# Fitting an antibody to a plasmid stabilization protein

An aspartate sits among glutamates on a helical surface of the target, a plasmid stabilization protein from Enterobacterales. The binder, an antibody Fv, covers this surface and the neighbouring strands. All structures and binding changes described here come from computation, not measurement.

Target sequence: MVASAVVFIYSDTAKMTMQTIAYFLRSHQIEPRPVLEKILDEFEEKTRVFSAGSPICAELLALGCAKYRECNTADGYRVLYSINDKEKVIYVHAVLSQRQNIANLLFNRILEWQR

Starting design: VH: QVQLVQSGAEVKKPGASVKVSCKASGYIFTNTYINWMRQAPGQGLEWMGWINADTGETTYADKFQGRVTFTLDTSISTAYMELSRLRSDDTAVYYCARQKTYDKSRELDKWGQGTLVTVSS VL: DVVMTQSPLSLPVTLGQPASISCRSSQSLSLRPGHYALHWYLQKPGQSPQLLIYLANQTRWGVPDRFSGSGSGTDFTLKISRVEAEDVGVYYCMQAIQLPFTFGQGTKLEIK

Predicted starting complex, target first:
Amino acid sequence: MVASAVVFIYSDTAKMTMQTIAYFLRSHQIEPRPVLEKILDEFEEKTRVFSAGSPICAELLALGCAKYRECNTADGYRVLYSINDKEKVIYVHAVLSQRQNIANLLFNRILEWQR
Amino acid sequence: QVQLVQSGAEVKKPGASVKVSCKASGYIFTNTYINWMRQAPGQGLEWMGWINADTGETTYADKFQGRVTFTLDTSISTAYMELSRLRSDDTAVYYCARQKTYDKSRELDKWGQGTLVTVSS
Amino acid sequence: DVVMTQSPLSLPVTLGQPASISCRSSQSLSLRPGHYALHWYLQKPGQSPQLLIYLANQTRWGVPDRFSGSGSGTDFTLKISRVEAEDVGVYYCMQAIQLPFTFGQGTKLEIK
Repeated sequence: MVASAVVFIYSDTAKMTMQTIAYFLRSHQIEPRPVLEKILDEFEEKTRVFSAGSPICAELLALGCAKYRECNTADGYRVLYSINDKEKVIYVHAVLSQRQNIANLLFNRILEWQR
Repeated sequence: QVQLVQSGAEVKKPGASVKVSCKASGYIFTNTYINWMRQAPGQGLEWMGWINADTGETTYADKFQGRVTFTLDTSISTAYMELSRLRSDDTAVYYCARQKTYDKSRELDKWGQGTLVTVSS
Repeated sequence: DVVMTQSPLSLPVTLGQPASISCRSSQSLSLRPGHYALHWYLQKPGQSPQLLIYLANQTRWGVPDRFSGSGSGTDFTLKISRVEAEDVGVYYCMQAIQLPFTFGQGTKLEIK
């Protein structure tokens, strides 16, 4: 059985972080659309089945925030998300490389914009 | 990479049938509906129906009921659309597009390149 | 069936100027308050349609921020804040609240 149908909402911050990945890929002569499509497809597939099963983001948990989950893709990206289970909505907050330190890079944007 | 690749252009006579293929790659085919649309020359888009790539369940728009059949070969991640008893006003570009079954918003987020079907005597 | 009506059907725009496209449905497209099953596609010349905006106001990743969507109930708008040459094509709205899915007639955006 497929898990309950959900709606995926990408925040402005998530879109900005994806644009940053796109700029980086273009600067290395890589078309960003296929790469970002694959990241988002993998993320959506993983979270629709195990929406609450992905680990809490360890960097944010160390700062006292357990609201955000992270999904790690096979190609080395992290998708930071949260779940509203009552409304069946998955909010995507950021898409980052695994080498980025979420706490240092996103602290002022994500944590201060608590939804 | 996520792709839907359709079979090539076809020229048919009135009364014949056409079968267009739509091969998916780069994602889990059975987690989607494959939707079929057509676009007559210089005209807008028209939804023909969908097939659940997991269950094979179909829904056809009333206009095409009785003339169109959607099928699957899941072993090669391919959907097919067959339109029978072709008429000249069936001349159009036919598109497949995916819709994720778990996405409540039902947007068509990836489209095939289109297949021109020309029906002429 | 839900009837989708776009206006204008032809939209010549000066490069760098704003553009606005209206889409109206014969029935409410509400999934829940704030979320409407109304999607916008752009078909560039010689290409298949591509998704720009879903749920009336959610711009798809990779879509330039000059594109925005708004509206509720039965009345929806796509806006381009500053039209660029790559924005040329036909814009379609589509409702997905009920089957059959139905499209607006299309709005052809051209640079004048």

Binder residues are marked heavy or light and numbered sequentially along each chain. Each trial is compared with the working design, the best variant so far.

## 1. Light p.His35Asn

Light His35, in CDR-L1, grazes target Ile9 and Val89. Does a smaller asparagine make a difference?

Predicted affinity is about the same, and histidine stays. Asparagine still brushes target Ile9, while light Arg32 now rests against target Val89. Such marginal contact probably leaves little to lose.

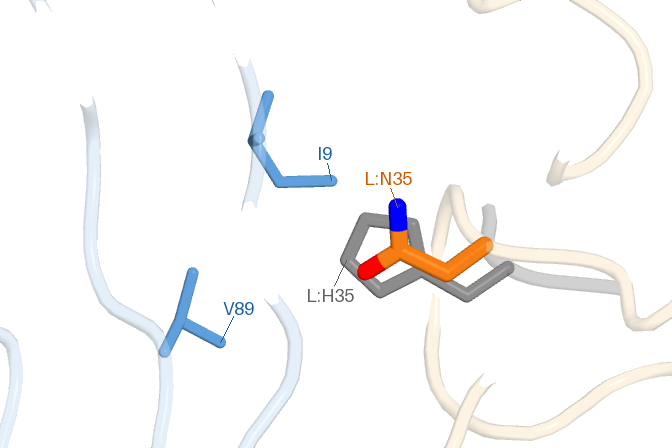
Light p.His35Asn beside target Ile9 and Val89, with the old side chain gray, the new one orange and target residues blue. The close-ups each come from a single predicted structure, whose polar contacts are dashed; the description keeps to bonds found in a majority of the models.

## 2. Heavy p.Arg98Lys

Heavy Arg98, in CDR-H3, forms a salt bridge with target Asp41. Can lysine, also positive, do the same job?

The variant is a poorer predicted binder, so arginine remains. No reliable bound structure emerges, but the bridge may depend on arginine's longer reach or its flat, hydrogen-bonding guanidinium group.

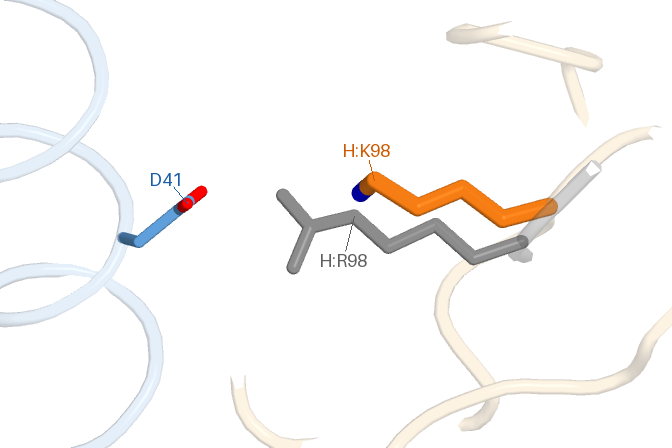
Heavy p.Arg98Lys with target Asp41.

## 3. Light p.Arg32Tyr

Light Arg32, in CDR-L1, lies against target Glu87 and pairs with its charge. What happens with a neutral tyrosine ring?

The variant scores about level with the working design and is not kept. Tyrosine contacts target Val7 and Glu87, and light His35 settles against target Ile9, while light Thr59 loses a hydrogen bond to target Lys15. Added packing may offset the lost polar interactions.

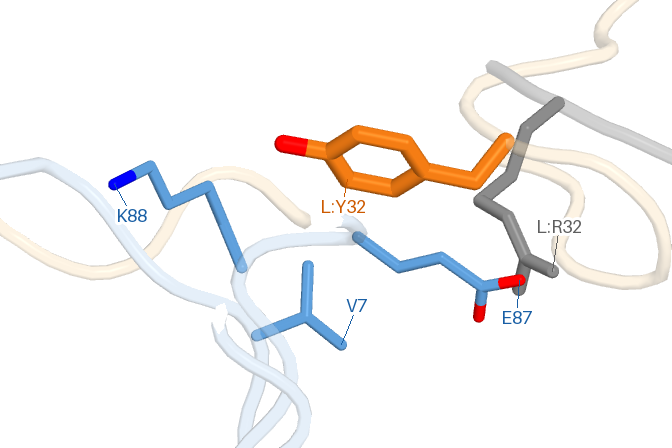
Light p.Arg32Tyr with target Val7, Glu87 and Lys88.

## 4. Heavy p.Tyr102Asp

Heavy Tyr102, in CDR-H3, nestles among target Phe8, Glu44, Glu45 and Arg48. It hydrogen-bonds to that Glu45 and, backbone to backbone, to target Val6. How does aspartate fare here?

By the model, this variant is far less likely to bind, and it is dropped. Its placement is uncertain, but removing a broad ring and bringing negative charge near glutamates are both plausible costs.

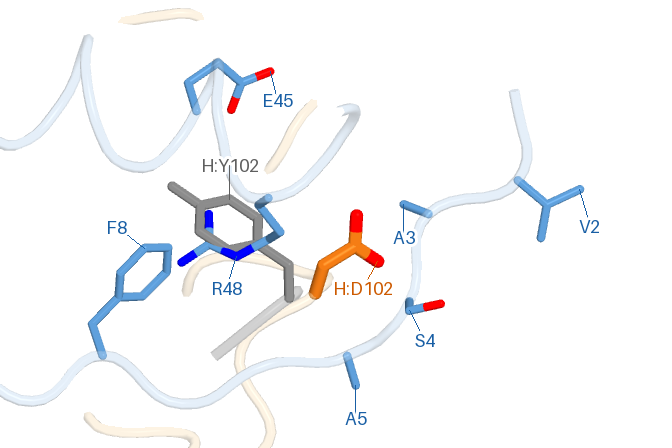
Heavy p.Tyr102Asp with target residues including Phe8, Glu45 and Arg48.

## 5. Light p.Arg32Gln

Light Arg32 still holds its salt bridge to target Glu87. What if neutral, polar glutamine replaces it?

Predicted affinity is much higher, and the substitution enters the working design. Glutamine hydrogen-bonds to the backbone of target Glu87. Since tyrosine also removes the charge without benefit, the amide's fit may be what matters, although this contact hardly explains so large a gain.

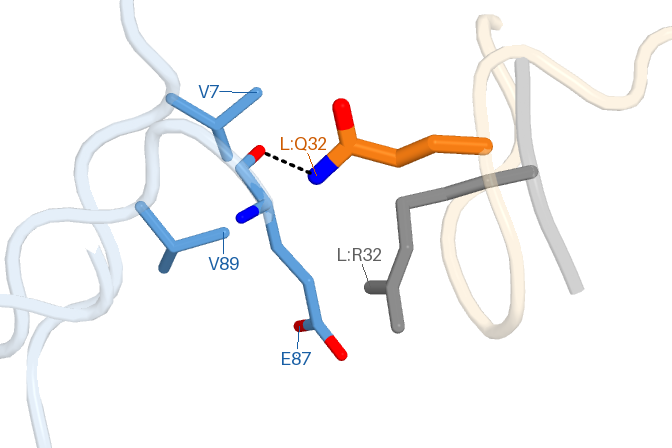
Light p.Arg32Gln with target Val7, Glu87 and Val89.

## 6. Heavy p.Lys100Asp

Heavy Lys100, in CDR-H3, makes salt bridges with target Asp41 and Glu44. What does reversing its charge do?

The substitution is predicted to destabilize the complex severely, so lysine stays. The model cannot place this variant with confidence. Most likely, attraction to the acidic helix turns into repulsion.

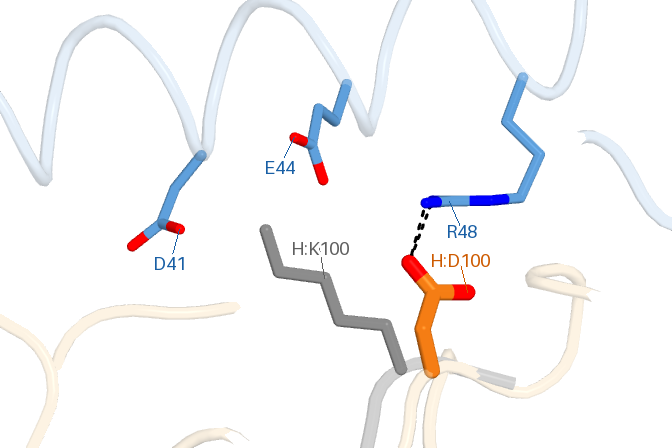
Heavy p.Lys100Asp with target Asp41, Glu44 and Arg48.

## 7. Heavy p.Lys104Leu

Heavy Lys104, in CDR-H3, runs along target Ala5, Val6 and Val7, its backbone hydrogen-bonded to that of Val6. Does leucine suit these neighbours?

It scores below the working design and is set aside. The local contacts persist, light Leu55 meets target Val7, and heavy Asp103 no longer sits close to target Glu44. None of this accounts for the decline.

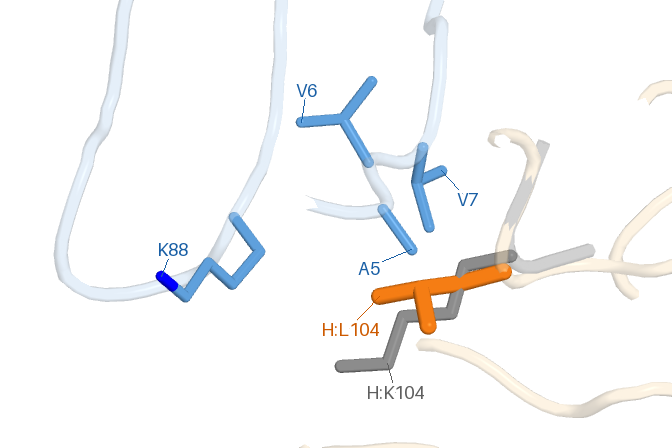
Heavy p.Lys104Leu with target Ala5, Val6, Val7 and Lys88.

## 8. Heavy p.Asp103Lys

In the working design, heavy Asp103 of CDR-H3 lies near target Glu44. How does the complex respond to lysine?

The substitution is predicted to stabilize the complex and is carried forward. Lysine forms a salt bridge with target Glu44 and leans on target Phe8. Nearby, target Glu45 gains packing from heavy Asn31 and a hydrogen bond from heavy Tyr102. Exchanging repulsion for attraction is the likely benefit.

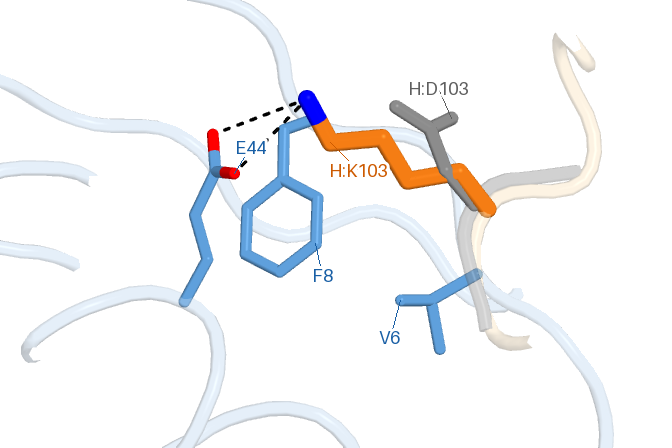
Heavy p.Asp103Lys with target Val6, Phe8 and Glu44.

## 9. Heavy p.Tyr102Lys and p.Lys104Phe, light p.Trp61Tyr

Heavy Tyr102 spans target Phe8 and the acidic helix, and heavy Lys104 touches target Ala5 and Val7. Light Trp61, in CDR-L2, covers target Met18, Arg33, Leu36 and Leu40. What follows when they become lysine, phenylalanine and tyrosine, respectively?

The result is a much poorer predicted binder, and none of the substitutions is kept. Both heavy positions retain their backbone bonds to target Val6, but heavy Lys102 presses against the like charge of target Arg48. Heavy Phe104 contacts target Ala5, Val6 and Lys88.

Light Tyr61 touches target Glu37 and Leu40, hydrogen-bonding to the former. Light Gln58 gains a hydrogen bond to the target Tyr10 backbone, while the light Thr59 backbone loses its bond to target Lys15. Repulsion and lost aromatic packing could both contribute, but their effects cannot be separated.

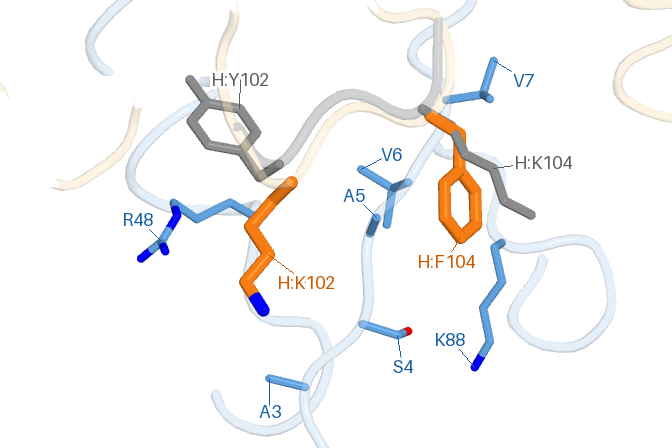
Heavy p.Tyr102Lys and p.Lys104Phe with target residues including Ala5, Val6, Arg48 and Lys88.

## 10. Heavy p.Asn31Ser and p.Tyr102Phe, light p.His35Phe

Heavy Asn31, in CDR-H1, and heavy Tyr102 both hydrogen-bond to target Glu45, while light His35 rests on target Ile9. What comes of serine at the first position and phenylalanine at the others?

This combination is more likely to bind, by the model, and becomes the working design. Heavy Ser31 keeps the bond to target Glu45. Heavy Phe102 lets go of that glutamate but retains its other contacts, and light Phe35 spreads across target Val7, Ile9 and Val89. Broader nonpolar packing may help, though no substitution can be credited alone.

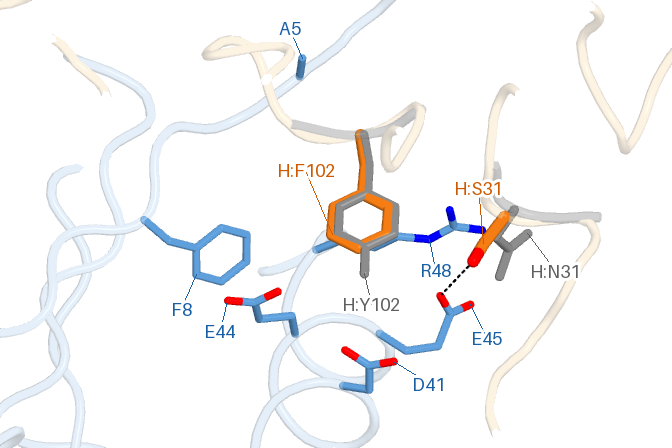
Heavy p.Tyr102Phe and p.Asn31Ser with target residues including Phe8, Glu44, Glu45 and Arg48.

## 11. Heavy p.Lys100His and p.Lys103Phe, light p.Trp61Phe

Heavy Lys100 pairs with target Asp41 and Glu44, and heavy Lys103 with the latter. Light Trp61 now contacts target Lys15, Met18, Arg33 and Leu36. Can a histidine and two phenylalanines stand in for them?

Predicted affinity is far lower, leaving the working design unchanged. With no dependable structure, the cause is uncertain. Histidine is mostly neutral and phenylalanine uncharged, so the salt bridges probably suffer, and the smaller light-chain ring may cover less surface.

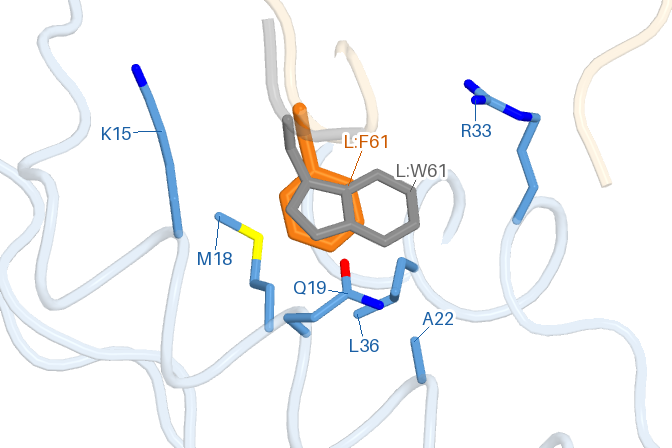
Light p.Trp61Phe, overlaid on the earlier design's pose, with target residues including Lys15, Met18, Arg33 and Leu36.

## 12. Heavy p.Arg98Lys

Heavy Arg98 continues to pair with target Asp41. Does lysine behave differently now that its surroundings have changed?

The variant scores far below the working design, and arginine is retained. Again no trustworthy complex emerges. A predicted loss in both backgrounds suggests that this position needs arginine's shape as well as its charge.

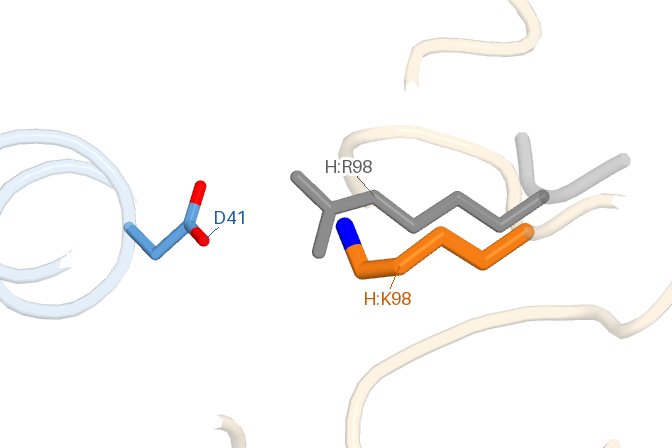
Heavy p.Arg98Lys beside target Asp41.

## 13. Heavy p.Ser31His

Heavy Ser31 hydrogen-bonds to target Glu45. What does a bulkier histidine bring?

Predicted affinity hardly moves, so serine stays. Histidine preserves the bond, and both it and heavy Phe102 now pack against target Glu45. The extra contact apparently adds little.

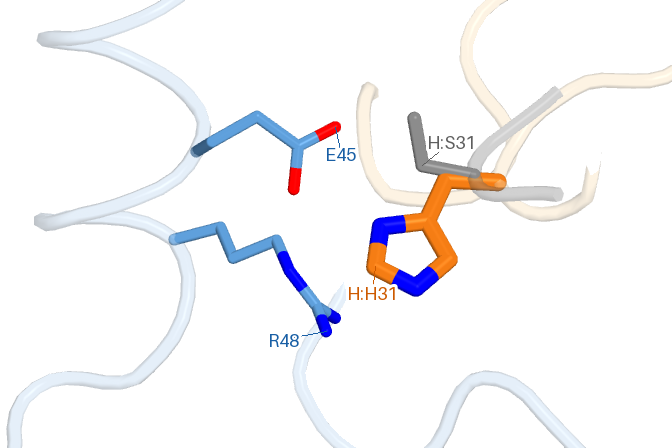
Heavy p.Ser31His with target Glu45 and Arg48.

## 14. Heavy p.Ser31Tyr

What if heavy Ser31, with its bond to target Glu45, gives way to the still larger tyrosine?

The variant is about as likely to bind, by the model, and is not adopted. Tyrosine lies against target Glu45 and Arg48 and shifts the hydrogen bond to the arginine, while heavy Phe102 also reaches target Glu45. This position seems to tolerate hydrogen-bonding side chains of quite different sizes.

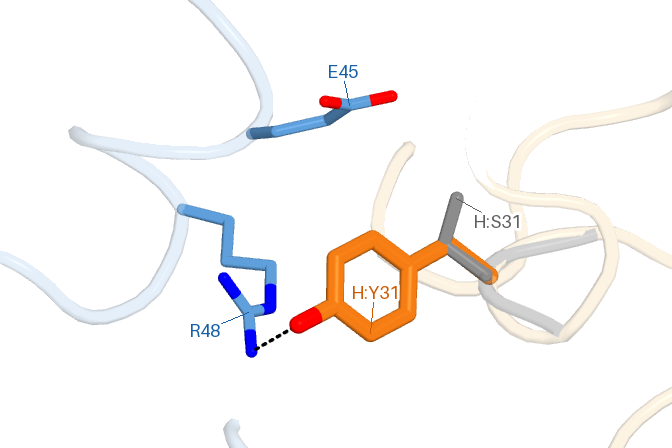
Heavy p.Ser31Tyr with target Glu45 and Arg48.

## 15. Heavy p.Lys103Asp and p.Arg106Lys, light p.Gln58Glu

Heavy Lys103 engages target Phe8 and Glu44, heavy Arg106 in CDR-H3 has no lasting target contact, and light Gln58 in CDR-L2 touches target Ile9. How do aspartate, lysine and glutamate compare?

Together they make a poorer predicted binder and are discarded. Heavy Asp103 only skims target Ala5 and Val6, heavy Lys106 remains unengaged, and light Glu58 still meets target Ile9. Heavy Lys104 adds packing against target Val6. The lost salt bridge is a plausible cause, consistent with trial 8, though the other substitutions may contribute.

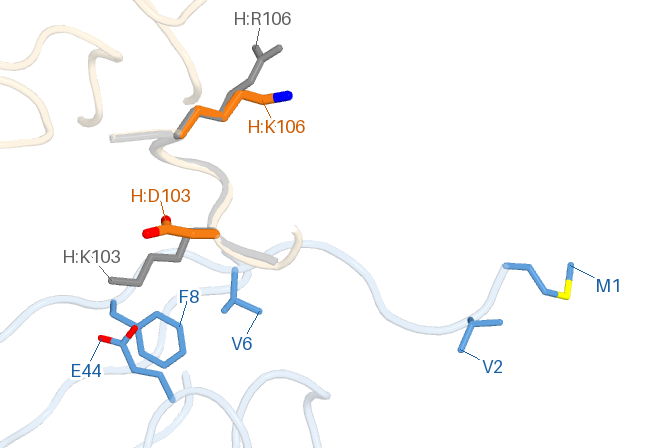
Heavy p.Lys103Asp and p.Arg106Lys with target residues including Val6, Phe8 and Glu44.

## What the predictions favor

The best design overall comes from trial 10. It carries heavy p.Asn31Ser, p.Tyr102Phe and p.Asp103Lys with light p.Arg32Gln and p.His35Phe. Its interface is confidently modelled, and its predicted affinity is far higher than that of the start.

Final design: VH: QVQLVQSGAEVKKPGASVKVSCKASGYIFTSTYINWMRQAPGQGLEWMGWINADTGETTYADKFQGRVTFTLDTSISTAYMELSRLRSDDTAVYYCARQKTFKKSRELDKWGQGTLVTVSS VL: DVVMTQSPLSLPVTLGQPASISCRSSQSLSLQPGFYALHWYLQKPGQSPQLLIYLANQTRWGVPDRFSGSGSGTDFTLKISRVEAEDVGVYYCMQAIQLPFTFGQGTKLEIK

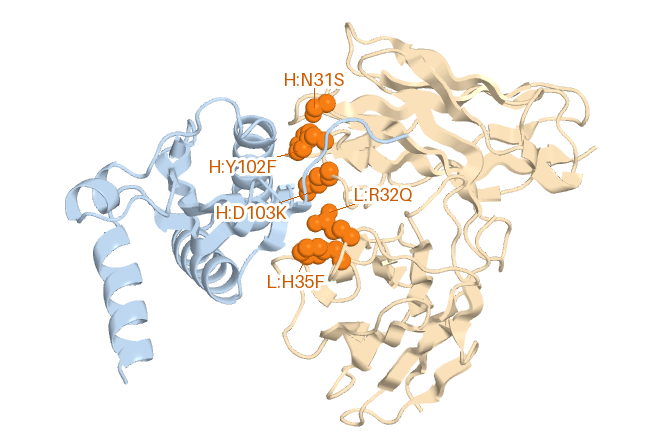
The final complex, with the target pale blue, the binder pale orange and side chains that differ from the start as orange spheres.

The predictions favor positive charge facing target Asp41 and Glu44: arginine at heavy 98 and lysines at heavy 100 and 103. They also favor an aromatic ring at heavy 102, against target Phe8 and Arg48, while the backbones of heavy 102 and 104 pair with target Val6. Heavy 31 accepts varied hydrogen-bonding side chains.

On the light chain, the preferred design places Gln32 at the backbone of target Glu87, Phe35 over the nonpolar strand residues, and Trp61 against target Met18 and Leu36. Support for these two rings comes only from combined substitutions.

The predictions argue against aspartate at heavy 100, 102 or 103 and leucine at heavy 104. They also disfavor lysine at heavy 98, where matching the charge appears not to be enough.